A binder for this site on a fungal (Ascomycota) glutaredoxin has to reconcile two kinds of chemistry. Exposed aromatic and aliphatic side chains lie close to clusters of basic and acidic ones, so covering the nonpolar surface also means dealing with the charges around it.

The target sequence is: MTMLPICLLSTEVKAAIDKAVASAPVVLFMKGTPETPQCGFSRASIQILGLQGVDPKKFTAFNVLEDPELRQGIKEYSDWPTIPQLYVEKEFIGGCDILMSMHQNGELAKLLAEKGVLVTGEPETEK

The starting antibody Fv is: VH: QVQLVQSGAEVKKPGSSVKVSCKASGGTFRKALIGWVRQAPGQGLEWMGVIFPLLGVIDYPQRFQGRVTITADESTATAYMELRSLRSDDTAVYYCARRLYRGGRYVGYGYWGQGTLVTVSS VL: DIQMTQSPSSLSASVGDRVTITCRASDMILRDLNWYQHKPGEAPKLLIYSASNLHTGVPSRFSGSGSGTDFTLTINNLQPEDFATYYCQQDELDEVSFGGGTKVEIK

Folding the sequences together gives this model.
């Protein structure tokens, strides 16, 4: 046997994930929804993003429990074995433990601010 | 040197509950990703859930949802697993285990408690 | 919900033998597959993590390979202390499944 199957995304699944990570500046693949997270790691990640002040207009979440091909494919796409997974401007940032570490040391706040995805402190006014 | 020391064996009646403790030493308890695993006589290993104090994570597999409660007390570095509405097929050795952290990720269960035999009989 | 199919369920071997145990996942799990050794009266012991990484203190006669869905534990030069039950385990941290186990018995 000179060739073994390799664990590669199908072209169709990769294209769908490319579209998903491009759908918003901040994208989270999670178990459940932001309103109803279905695991503790997904819940923690949503809470971290909320504490950071991510603009809801610049954020999209994908529930991998609704799509087994997505759940399987996103792991190969990032070469990261667990859910949740955070993407910022199409770049894989990390899972929940990386997000917590970056939250605590200030690097997540710096990244999100540099990317312009935080809710501003000033409401739009004509004053 | 991480060590996990569990509470002693228990004999319980059907319908009651059991709470097994797991005292951790060595390492930082908040960063311990602790799971619970049991083995009934003649059976394989069965995962019962996880607690991760740092992130406030507690999760259970569907088959134990509603019957198991996993908690932790950071002041005593102790995790607990409580199994309710006991049945005879809950007779098993119950283990706590802590994950290794390698290459920037949590990986397999590298540290195990000694096990706690729980016997459920009428 | 990922099912782990482990084979064989038991095998007989002699000291010095090479034995191979396989584990198949129902879904793609990349390399997050661990192997444990379990002897009666003792807690399980981690042998291999992330498919192929030997845990500290585990003899080099143990090795793991595979990725995706098909994984193998190999024991070279089987020793008297290696007669035990071996489990694979897929690992998503909050969703963990063990294989059914492979009992390695003395021939």

Binder residues carry H: or L: for the heavy or light chain, numbered sequentially along each chain, and target residues have no prefix. All structures and binding effects here come from computation, not experiment.

At the outset, CDR-H2 lies over F41 and M100, CDR-H3 meets W80 and P81, CDR-L1 runs along the stretch from K75 to P81, and the acidic CDR-L3 faces K31, R71 and K75. Each trial is built on the baseline, the best design so far, and compared with it.

The first trial introduces H:L55F and H:V57I into CDR-H2, and predicted affinity improves. The leucine touches F41, C96 and M100, whereas the phenylalanine keeps M100 and reaches I48. The isoleucine retains the valine's contacts with G40 and F41 and adds A44. Larger nonpolar side chains probably cover these helices better, though the credit cannot be divided. Both enter the baseline.

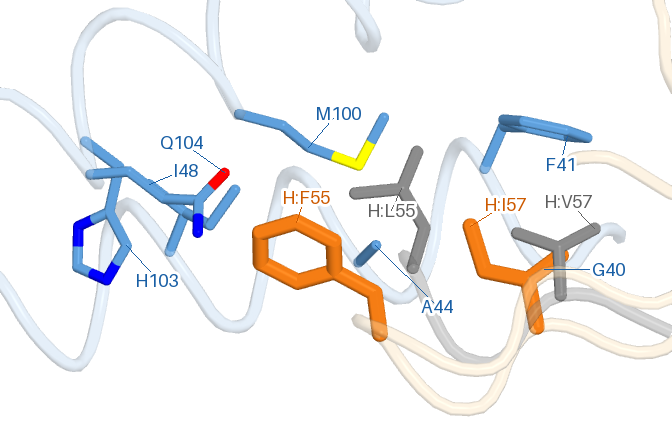
H:L55F and H:V57I near G40, F41, A44, I48 and M100, with old side chains in gray, new ones in orange and target residues in blue. Each close-up shows one of several predicted models, with close polar atoms joined by dashes; a bond that most other predictions lack is treated as absent in the text.

Together, H:Y106F and L:D32N make the Fv bind better in the model. Either aromatic residue at H:106 packs on D97 and makes a backbone hydrogen bond to it, and L:32 stays against P81. These unchanged contacts do not explain the gain, although removing a charge beside a proline ring could help. Both substitutions are kept.

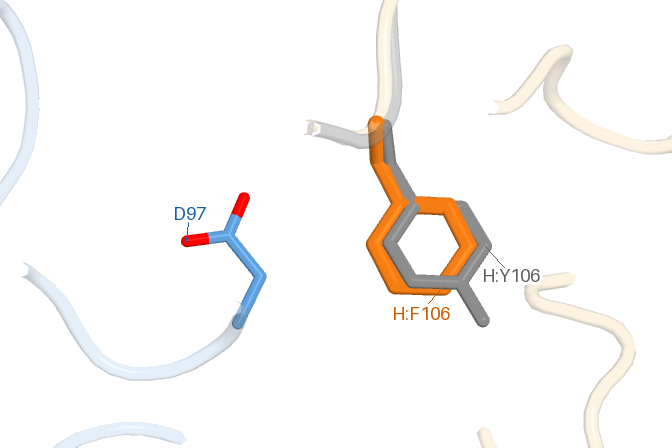
H:Y106F beside D97.

With L:N32S and L:E92Y, predicted binding is greatly diminished. In the baseline, L:N32 rests on P81 and L:E92 forms salt bridges with K31, R71 and K75. The variant has no reliable docked structure, so its contacts are unknown. Losing the carboxylate is a plausible cause, but the serine may contribute, and neither is kept.

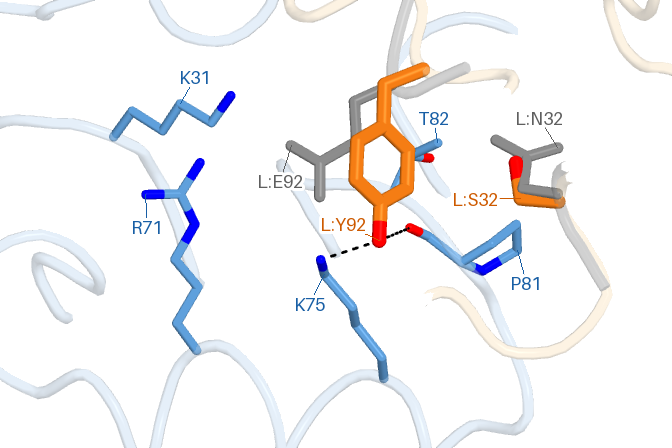
L:E92Y and L:N32S with K31, R71, K75, P81 and T82.

Pairing H:F55M with L:N32T is predicted to impair binding. The phenylalanine by now spans I48, M100, H103 and Q104, while methionine reaches only A44 and M100. Threonine still touches P81, but the backbone hydrogen bond from H:F106 to D97 disappears. A flexible chain may fill this broad patch less well than a ring. The baseline stands.

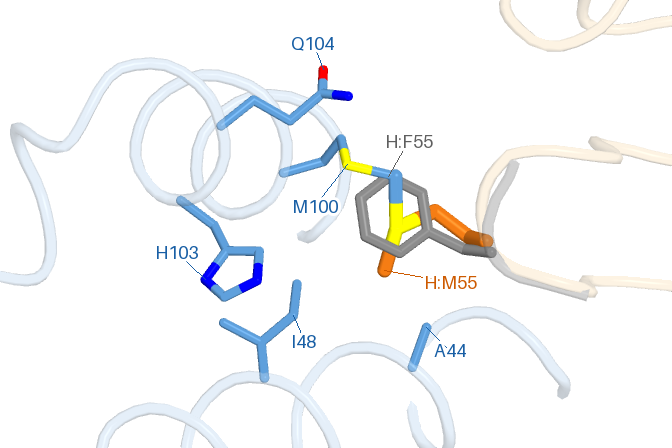
H:F55M with A44, I48, M100, H103 and Q104.

Introduced into CDR-L3, L:L93W and L:D94Y severely compromise predicted affinity. The original leucine packs on F41, and the aspartate lies against C39 and F41 while pairing with K31. No dependable pose emerges for the variant. Added bulk, lost charge or both could be responsible, and the pair is dropped.

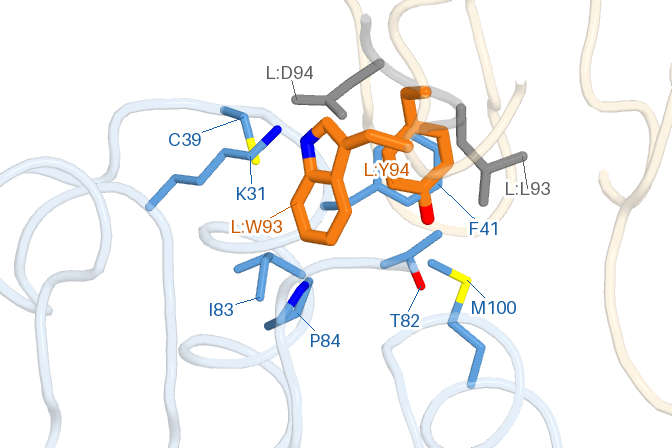
L:D94Y and L:L93W, overlaid on the baseline pose, near K31, C39, F41 and T82.

L:D27M makes the Fv bind about the same in the model. The aspartate only grazes Q72, whereas methionine lies along R71 and Q72, and L:D94 gains packing against K31. Extra contact at this polar rim seems to be worth little, so the aspartate stays.

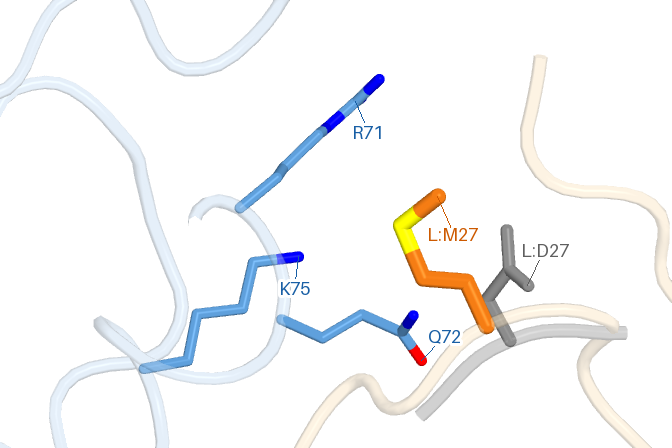
L:D27M beside R71, Q72 and K75.

In the presence of H:F52V, predicted binding is enhanced. The baseline phenylalanine leans on M100, while the smaller valine sits on F41. Around it, H:L54 picks up M100, H:F55 gains A44 and gives up Q104, and the H:G56 backbone forms a hydrogen bond to R43. Removing the ring apparently lets the whole loop settle against the helices. The valine joins the baseline.

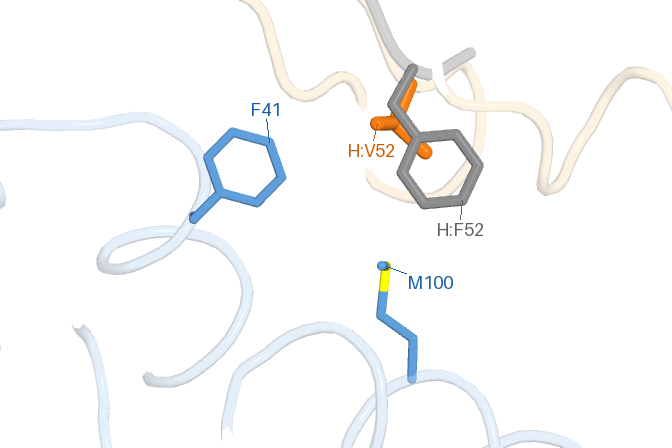
H:F52V with F41 and M100.

Combining H:F55E with L:D91Y is predicted to weaken binding. H:F55 now packs on A44, I48, L51, M100 and H103, with a backbone hydrogen bond to R43. Glutamate retains only M100, and H:L54 loses its own contact with that methionine. L:91 merely brushes T82 either way, so a charge on the largely nonpolar patch is the likelier culprit. Neither substitution is retained.

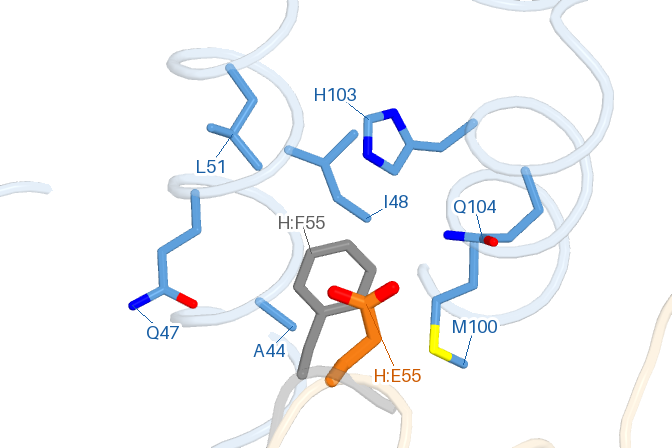
H:F55E with A44, I48, L51, M100 and H103.

H:F106Y and L:I29A leave predicted affinity essentially conserved. The restored tyrosine keeps the D97 interactions and adds M100. L:29 hardly meets P81 in either form, though neighboring L:M28 gains contacts with Q72 and K75, including a backbone hydrogen bond to the lysine. Either ring seems acceptable at H:106, unless the paired substitutions offset each other. The baseline is unchanged.

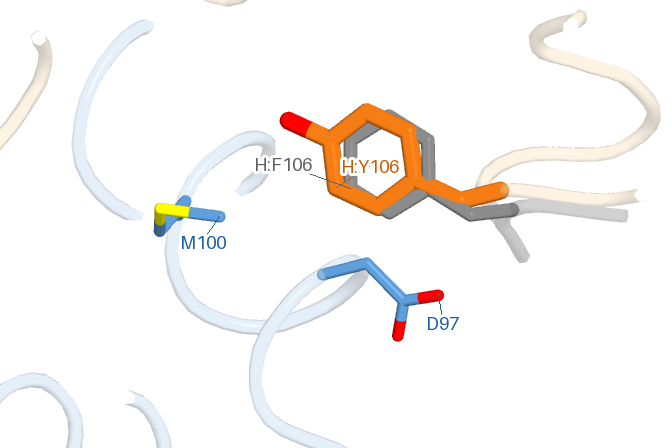
H:F106Y near D97 and M100.

With L:E92D alone, the modelled Fv binds much as before. The shorter acid keeps the salt bridges to K31 and R71 and loses the one to K75, which suggests that the reach to K75 is dispensable. With nothing gained, the glutamate remains.

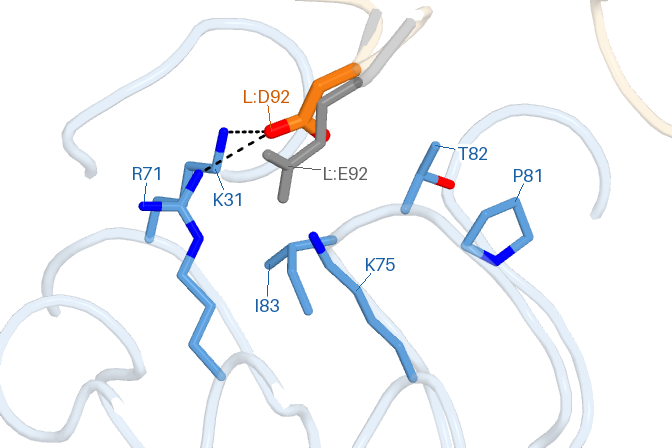
L:E92D among K31, R71 and K75.

When L:R31K and L:D94E are present, predicted binding is diminished. The arginine pairs with D79, but lysine finds no stable partner. Glutamate at L:94 still bridges to K31 and touches C39 and F41, yet L:E92 loses its bridge to K31. Both substitutions preserve charge, so side-chain geometry probably matters in these ion pairs. Both are discarded.

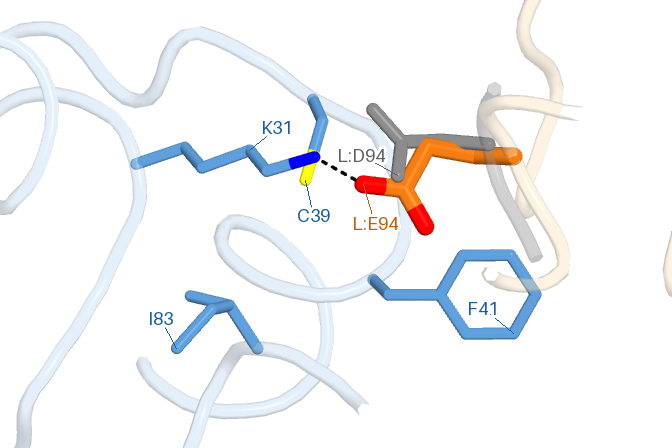
L:D94E with K31, C39, F41 and I83.

H:R105F has no clear effect on predicted binding. Arginine in this CDR-H3 position packs on W80 and P81, and phenylalanine on W80 alone. The arginine appears to serve as a packing surface, with its charge mattering little, and it stays in the baseline.

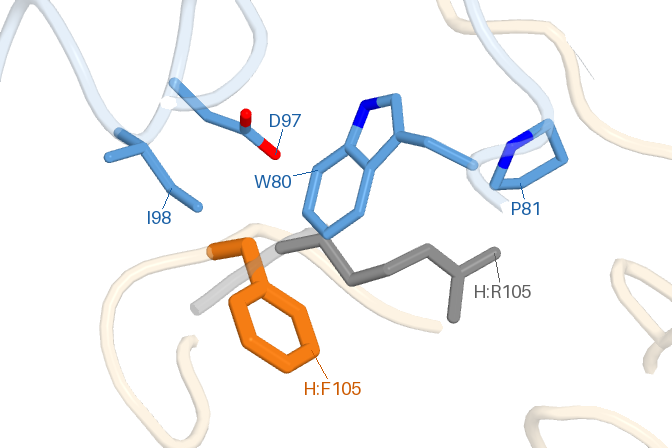
H:R105F near W80 and P81.

Introduced on its own, H:I57L compromises predicted affinity. Isoleucine covers G40, F41, A44 and M100, but its isomer holds only G40 and F41. The packing of H:V52 on F41, H:L54 on M100 and L:D94 on K31 is lost too. Since the side chains are the same size, the β-branched shape probably helps seat the loop. Isoleucine is retained.

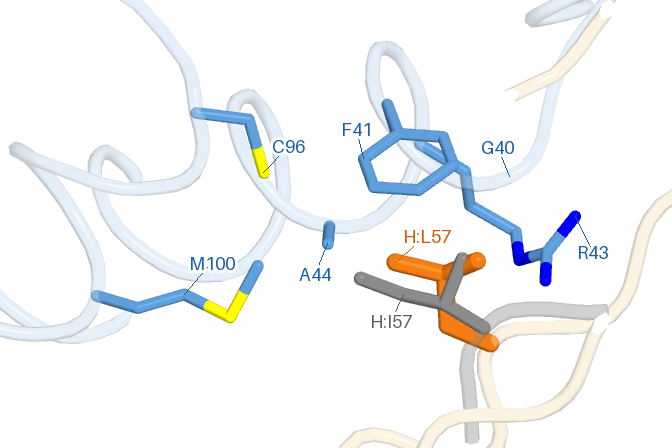
H:I57L with G40, F41, A44 and M100.

L:N53T together with L:E92D makes no real difference to computed binding. L:53, in CDR-L2, has no persistent contact with the target as either residue. The aspartate again pairs with K31 and R71 while missing K75, consistent with its behavior alone. The baseline carries on without them.

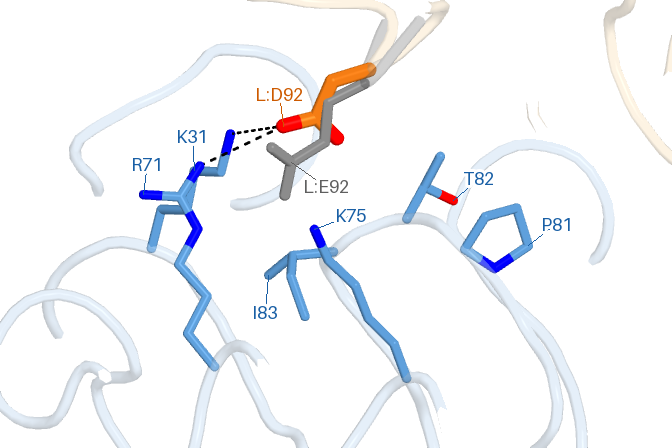
L:E92D with K31, R71, K75 and P81.

With H:Y101D and H:G103M, predicted binding appears unaffected. The tyrosine only skims D97, I98 and S101, and aspartate makes no lasting contact. Methionine just reaches I98, where glycine has no steady partner. These CDR-H3 positions seem peripheral, and neither substitution is adopted.

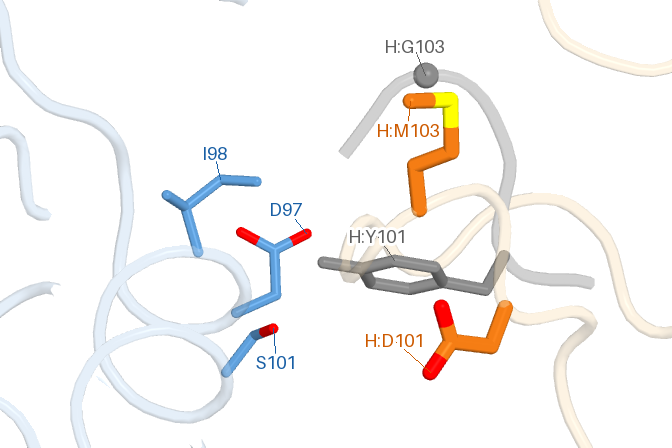
H:Y101D and H:G103M near D97, I98 and S101.

The combination of H:L33E and L:E92Y is predicted to impair binding severely. It puts a charge where a CDR-H1 leucine packs on F41 and removes the acid facing K31, R71 and K75. The complex cannot be modelled with confidence. Both variants containing L:Y92 behave this way, which casts suspicion on the tyrosine, but each carries another substitution. The baseline holds.

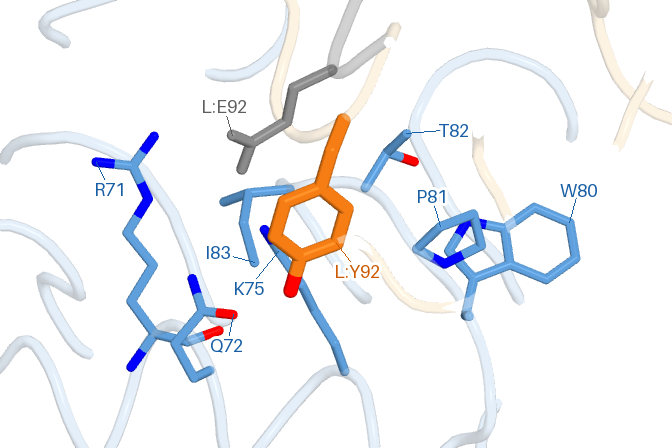
L:E92Y, overlaid on the baseline pose, near R71, K75, W80 and P81.

Introduced together, L:L30K and L:D94E give a sharply compromised predicted affinity. The leucine lies across K75, E76, D79, W80 and P81. Lysine forms salt bridges with E76 and D79 but gives up the other contacts, and L:R31 loses its bridge to D79. L:E94 keeps the aspartate's partners. New ion pairs seem a poor trade for the leucine's packing, although the glutamate, also present in an earlier weakened variant, may share the blame. Neither is kept.

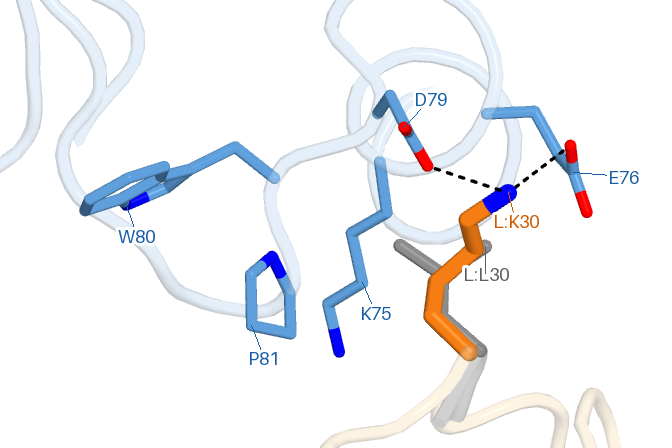
L:L30K with K75, E76, D79, W80 and P81.

The best design overall therefore carries H:F52V, H:L55F, H:V57I, H:Y106F and L:D32N. It is predicted to bind far better than the starting Fv, with a confidently modelled interface.

Its sequence is: VH: QVQLVQSGAEVKKPGSSVKVSCKASGGTFRKALIGWVRQAPGQGLEWMGVIVPLFGIIDYPQRFQGRVTITADESTATAYMELRSLRSDDTAVYYCARRLYRGGRFVGYGYWGQGTLVTVSS VL: DIQMTQSPSSLSASVGDRVTITCRASDMILRNLNWYQHKPGEAPKLLIYSASNLHTGVPSRFSGSGSGTDFTLTINNLQPEDFATYYCQQDELDEVSFGGGTKVEIK

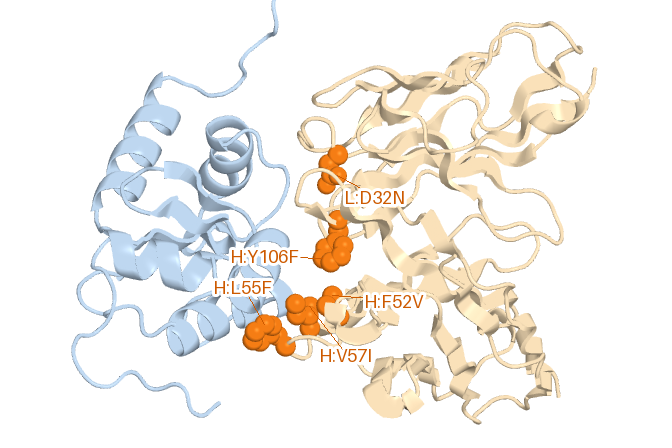
The final complex, with the target in pale blue, the binder in pale orange and side chains that differ from the start as orange spheres.

Against this target, the predictions favor well-fitted nonpolar side chains over F41 and the helical surface around A44, I48 and M100. That means a small valine at H:52, an aromatic ring at H:55 and isoleucine at H:57, with leucines at H:33, H:54 and L:93 completing the cover. Around them, H:D59 hydrogen-bonds to the G40 backbone, and either phenylalanine or tyrosine at H:106 meets D97.

On the light chain, they favor acids facing the basic cluster of K31, R71 and K75: glutamate or aspartate at L:92, aspartate at L:94, and the untested L:E95. Beside these, the preferred arrangement is leucine at L:30 reaching W80 and P81, arginine at L:31 for D79, and asparagine at L:32 against P81.

With the caution that most were tried in pairs, the changes to avoid are charges at the packing positions H:33, H:55 and L:30, and large aromatics at L:92 to L:94. Even conservative exchanges at H:57, or at L:31 and L:94 together, lower predicted affinity, while those tried at the rim offer little.